# Shaping a minibinder for NusB

The target is NusB, a transcription antitermination protein from Francisellaceae. The binding site spans its N-terminus and the helix that follows, a nearby loop, and the start of a later helix. All structures and outcomes here are computed, and none comes from measurement.

Target sequence: MKTTARARNNARLYAVQALYQKKIADNTFSELKIQYYADNADRHYTDWDLFYRLIDAVKTNQDTIDKYIKENSSNGVESINYVDYAVLQVAIAELIECLENPYQVIIKEYVEICYSMGTEEGYKFINAVLQNLAKSIRCEE

Starting binder, 92 residues: GPNDYQAAATADVEKDGKTLIIDVEITMKGDVPTAEAVVYDEDDPQKPIEVDATIIDMDTGDTIIVKKVEVTLPDGTKVEVPVEPKDIVYIN

Backbone model:
Amino acid sequence: MKTTARARNNARLYAVQALYQKKIADNTFSELKIQYYADNADRHYTDWDLFYRLIDAVKTNQDTIDKYIKENSSNGVESINYVDYAVLQVAIAELIECLENPYQVIIKEYVEICYSMGTEEGYKFINAVLQNLAKSIRCEE
Amino acid sequence: GPNDYQAAATADVEKDGKTLIIDVEITMKGDVPTAEAVVYDEDDPQKPIEVDATIIDMDTGDTIIVKKVEVTLPDGTKVEVPVEPKDIVYIN
């Protein structure tokens, strides 16, 4: 059964939180997958299959994702706060591996996640980067 | 096509001391709008139940914009769920 947009958006939010946590703490990708399901399964209707897929996609595409972020950071990657970096990691991974999800939806949802996590002006940066990358990654959409 | 979109809508219903969450997804593809919905107990979100969803209000013009969906709960209760324009994402 196909999940709803709300369940998929909760998966995206958890994936961003997990990657932010990985940046701060020394968790493995496998530990994050186990922890997030165990801690959050009873909280919100969530597409856990998408969550796992997003974490795996970040892991598999780390070098490509880091390269794309660097190419789109005119002020250098060090100027990107950890929240924004986590948002970009997961969004780019979804653009690369989840071709069934329209890029317009992906961009909208990750910009909203960035806005909700309190990064001032960060959502404008996220939108610009993701719009540019979607053109090259999803050029046939 | 050029008028394709995705939209989401949600509603809460109090039943027998429990809060039920109704979660609706609308897909406009090829000039055909469809709606799908699940319902779940707020306290048991891992157990969604697929329920019938029927589009009951739309604006027509250059494209079809879904305005309301009627969802039929497992006990037969019918709930109208409005779709907010801001929750529509065009896919072109």

## The strands facing the target's N-terminus

Is the variant with binder replacements D23H and N92S a poorer binder than the starting design? Yes, it is predicted to be far poorer, and is set aside. Binder D23, on strand 2, hydrogen-bonds to target T4 and rests against R6, while the binder's terminal N92 hydrogen-bonds to target Q104. The variant cannot be placed reliably on the target, so its contacts are unknown and neither replacement can be blamed alone.

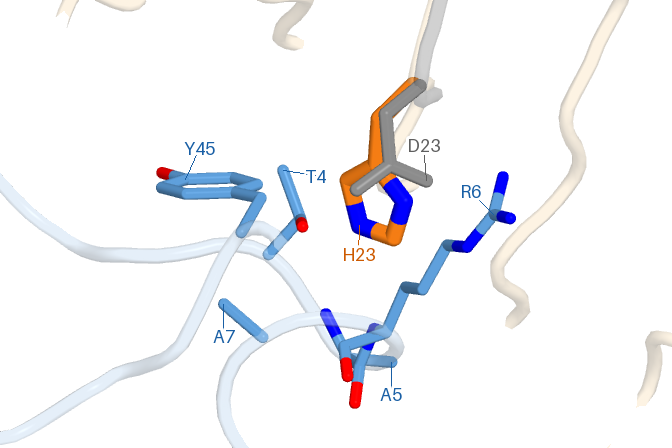
D23H laid onto the earlier pose near target T4, R6 and Y45, with the old side chain gray, the new one orange and target residues blue. The close-ups each come from a single predicted structure, whose polar contacts are dashed; the text counts only contacts that most of the models share.

Is it true that T27W with E36Y leaves binding unaffected? No, predicted binding drops, and the starting design stays. Binder position 27 has no lasting target contact either way, while position 36 trades a graze of target K2 for packing against T4. Some contacts form elsewhere, but binder I91 leaves target P102 and V105, and binder Q6 loses its hydrogen bond to target R8, which may outweigh the gains.

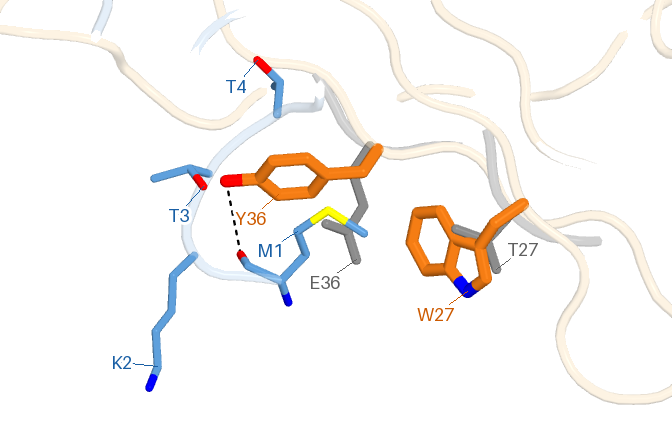
E36Y and T27W, with target M1 through T4.

Is I21Q with E42D a gain or a loss for binding? A predicted gain, and both are carried forward. Binder I21 only brushes target R6, whereas glutamine's amide hydrogen-bonds to it. That arginine also gains a salt bridge with binder D23 and a hydrogen bond with binder Y40, while losing one with binder T10. The binder's new D42 merely grazes target R43. Better polar partners around the arginine are a plausible explanation, though this step does not separate the replacements.

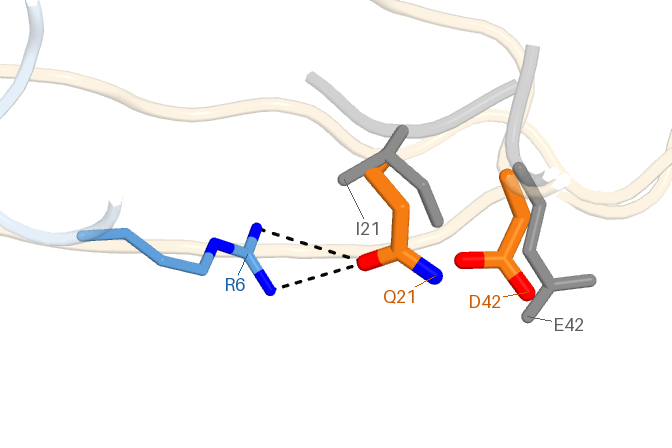
I21Q and E42D, with target R6.

Does V38L with N92L retain, exceed or fall short of the binding of the best design so far? It is predicted to fall short, and is dropped. On binder strand 3, leucine turns the light touches of V38 into packing against target M1, T4 and Y45. Binder position 92 skims target Y103 and Q104 both before and after. The contacts do not explain the loss.

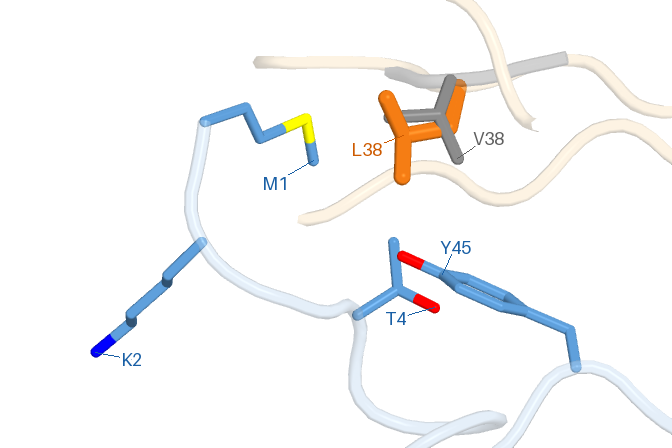
V38L beside target M1, K2, T4 and Y45.

Does D23E weaken the interaction? Yes, the modelled interaction weakens greatly, so aspartate stays. Binder D23 hydrogen-bonds to target T4 and forms a salt bridge with R6. Glutamate instead bonds to the backbone of target A5 and R6, and binder Y40 switches its hydrogen bond from target R6 to T4. Since the charge is unchanged, the extra methylene probably puts the carboxylate in a less useful place.

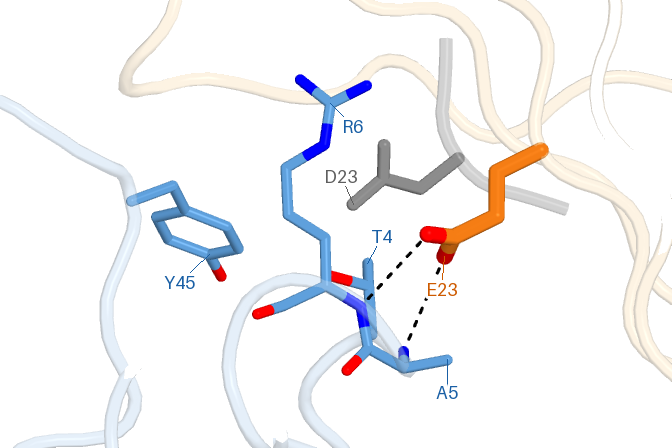
D23E beside target T4, A5, R6 and Y45.

## The binder's tail and the surroundings of target R6

Is the I91V variant a poorer binder than the best design so far? No, it is predicted to be about equivalent, and I91 is kept. Either side chain, near the binder's C-terminus, lies against target P102, suggesting that isoleucine's extra carbon adds little here.

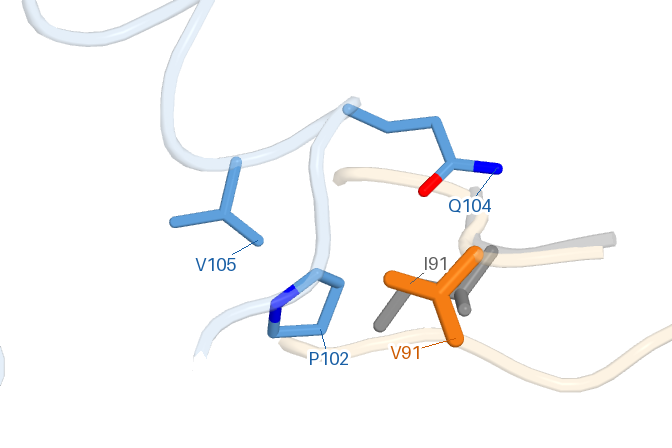
I91V beside target P102, Q104 and V105.

Is it true that Y40E with E50R leaves binding unaffected? No, binding is expected to drop, and neither is kept. Binder Y40 hydrogen-bonds to target R6 and leans on Y45, whereas glutamate makes no lasting contact. Binder position 50 meets target M1 with either charge. Losing the tyrosine's link between two parts of the site seems the likelier cause, though it is not tested alone.

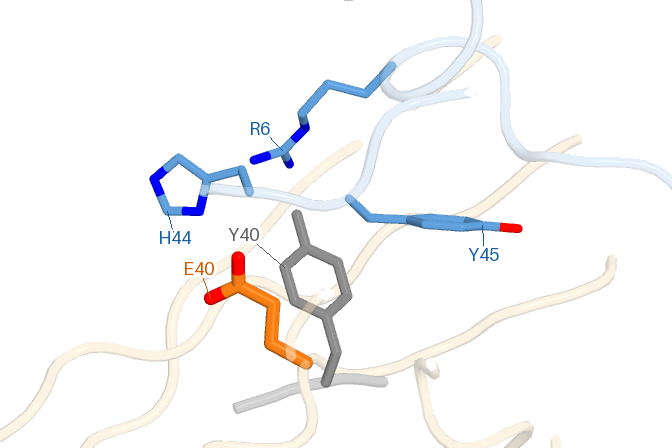
Y40E with target R6, H44 and Y45.

Would you call Q6M with D23H a gain or a loss? Seemingly a large loss in predicted binding, so both are discarded. Binder Q6 only skims target P102 and V105, whereas binder D23 holds target T4 and R6. No trustworthy pose emerges for the variant. Both variants containing D23H behave this way, which casts suspicion on swapping the small acid for a bulkier, mostly neutral ring.

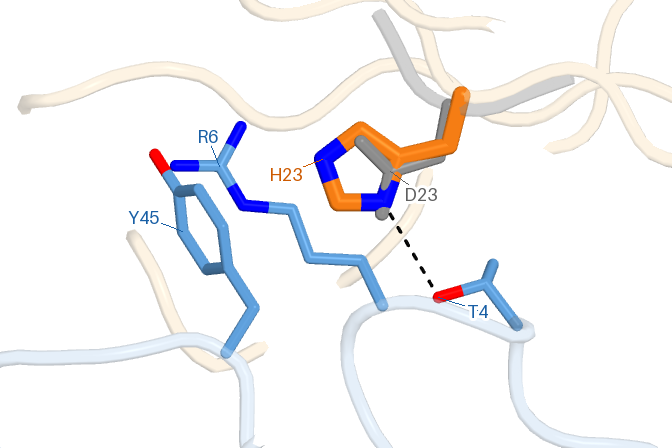
D23H with target T4, R6 and Y45.

Does T10Y with D42S retain, exceed or fall short of the binding of the best design so far? It exceeds it in the prediction, and both are carried forward. On binder strand 1, tyrosine packs against target R6 as threonine does, while binder position 42 still just grazes target R43. Binder Q21 loses its hydrogen bond to target R6. An aromatic ring may offer arginine a broader surface, but the serine could also contribute.

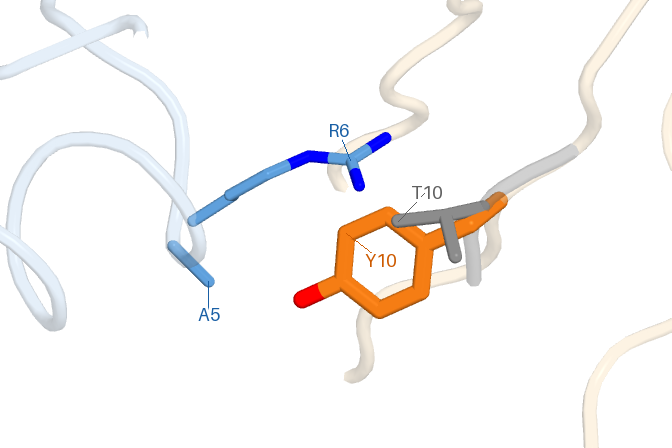
T10Y beside target A5 and R6.

Does Q21I with D23E weaken the interaction? Yes, the computed interaction is weaker, and the pair is dropped. Binder position 21 has only slight contact with target R6 either way. Binder E23 keeps the hydrogen bond to target T4 this time, but target R6 loses both the salt bridge and its hydrogen bond to binder Y40. The same two losses accompany D23E alone, again suggesting that the acid's length matters.

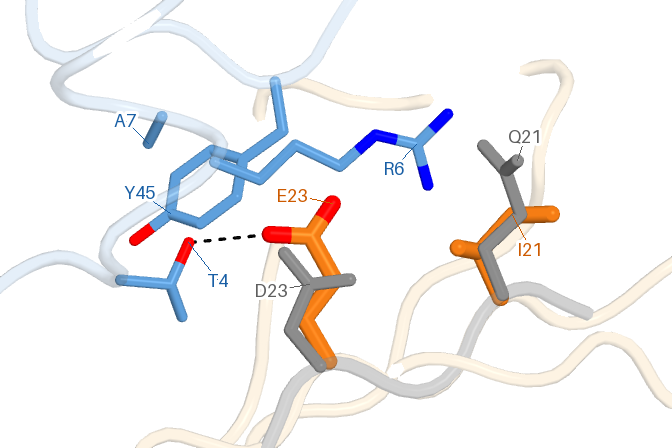
D23E and Q21I near target T4, R6, A7 and Y45.

## The binder's loops and strands 3 and 7

Is the variant with P45M and Q46F a poorer binder than the best design so far? Yes, it is predicted to be much poorer, and is not kept. Binder P45 nestles against the target loop from D42 to Y45, and binder Q46 hydrogen-bonds to the backbone of target A41 and H44. Afterwards, methionine makes a backbone hydrogen bond with target Y45, and phenylalanine lies against target D42 and R43. Binder D23 also loses target T4, so changing this rigid, polar pair may shift the wider interface.

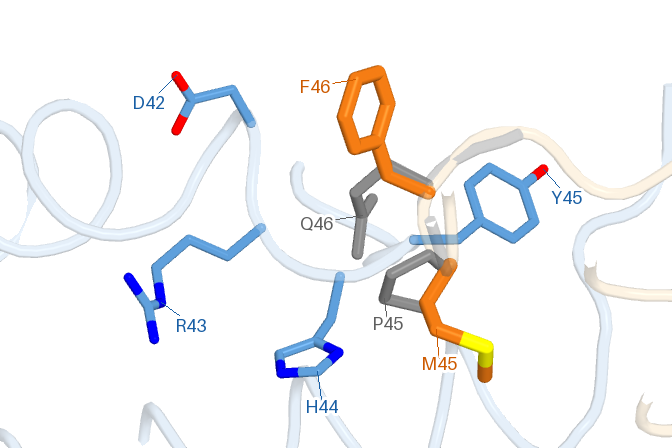
Q46F and P45M beside target D42 through Y45, with the old binder laid onto the new pose.

Is it true that V38H with V89S leaves binding unaffected? No, predicted binding drops sharply, and both valines stay. Binder V38 packs against target M1, and binder V89 against target Q104, V105 and K108. The variant has no dependable pose to inspect. Making two nonpolar contacts polar is a plausible cause, but their shares are unknown.

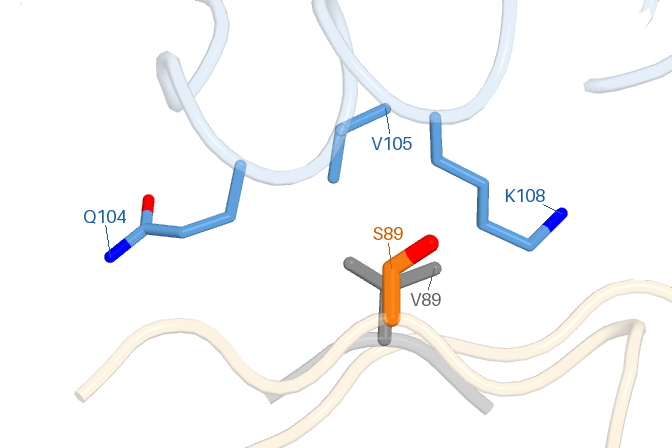
V89S with target Q104, V105 and K108.

Is A37L with Y90F a gain or a loss? By prediction it is a large loss, and neither is kept. Binder A37 grazes target M1, while leucine has no lasting contact, and binder position 90 skims target Q104 with either ring. Binder Y40 loses its hydrogen bond to target R6, hinting at an indirect effect, since the replaced residues' own contacts explain little.

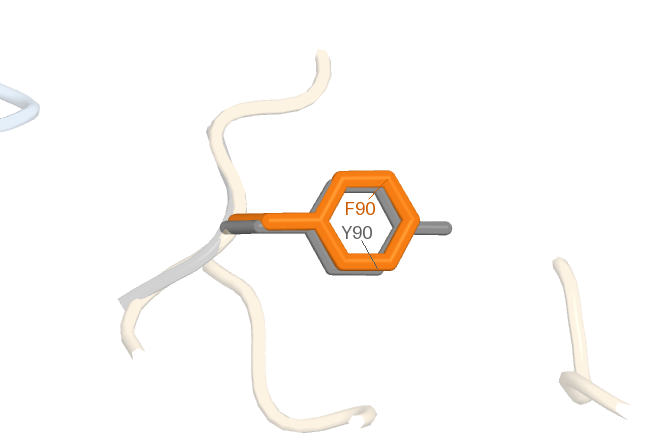
Y90F, with no target residue close enough to be drawn.

Does A37L with K86A retain, exceed or fall short of the binding of the best design so far? It is predicted to fall far short, and is set aside. Binder position 86 hardly reaches target K108 before or after. Binder position 37 again loses its touch on target M1, and binder E25 loses its hydrogen bond to target A5. A37L is common to both large losses, so leucine may fit poorly on strand 3, although no step isolates it.

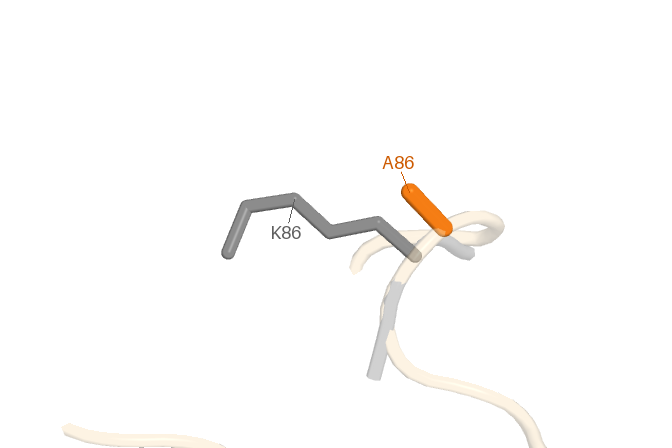
K86A, with no target residue near enough to be shown.

## Strand 2 opposite target A5 and R8

Does E25W weaken the interaction? Yes, the modelled interaction is much weaker, and tryptophan is not kept. Binder E25 accepts a hydrogen bond from the backbone of target A5 and forms a salt bridge with R8. Tryptophan lies against both residues but makes neither bond. The start of a helix, with free backbone NH groups and an arginine nearby, probably suits a carboxylate better than a large ring.

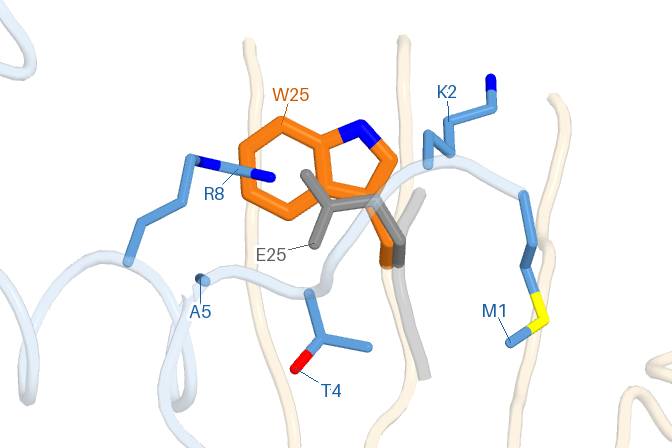
E25W near target T4, A5 and R8.

Is the E25D variant a poorer binder than the best design so far? No, it is predicted to be a better one, and is carried forward. Aspartate keeps the hydrogen bond to target A5, the salt bridge with R8 and the contact with T4. It adds packing against target A5, and binder V38 now meets target T4. The shorter acid may let the surfaces sit closer.

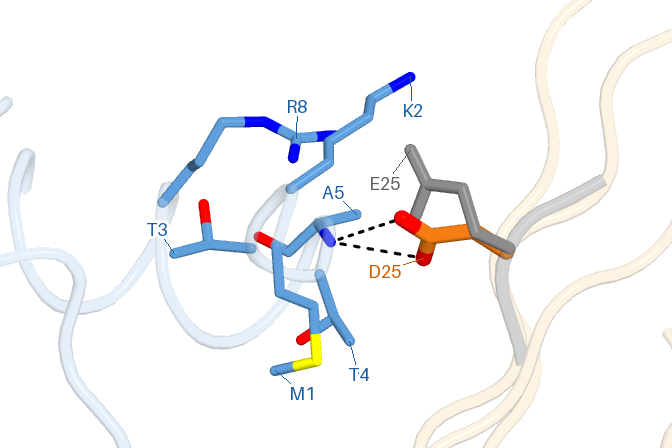
E25D near target T4, A5 and R8.

## The interface as a whole

The best design overall carries T10Y, I21Q, E25D and E42S, the last by way of aspartate. It ranks far above the start in predicted binding, and its interface is modelled with confidence.

Final sequence: GPNDYQAAAYADVEKDGKTLQIDVDITMKGDVPTAEAVVYDSDDPQKPIEVDATIIDMDTGDTIIVKKVEVTLPDGTKVEVPVEPKDIVYIN

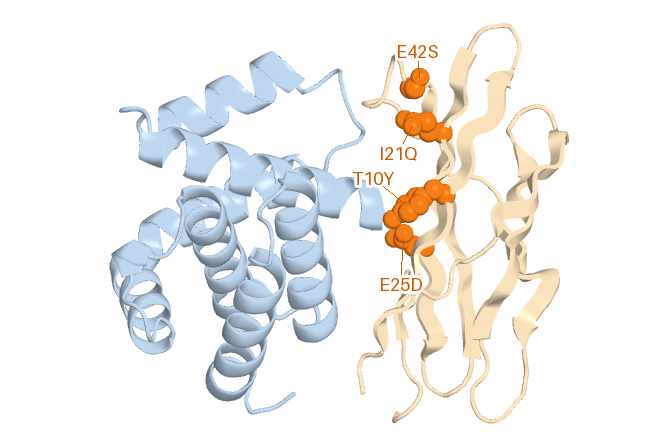
The final complex, with the target pale blue, the binder pale orange and side chains that differ from the start as orange spheres.

The predictions favor short acids at binder positions 23 and 25, the first engaging target T4 and R6, the second target A5 and R8. Aspartate outranks glutamate at both. They also favor designs with tyrosines at binder positions 10 and 40 around target R6, although that evidence comes from paired replacements.

Around this center, the favored binder sets P45 and the polar Q46 against the target loop, V38 against target M1 and T4, V89 against the later helix, and isoleucine or valine at position 91 against target P102. The predictions argue against bulky rings in place of either acid and, less conclusively, against leucine at binder position 37, large hydrophobic residues at 45 and 46, and polar side chains at 38 and 89 together.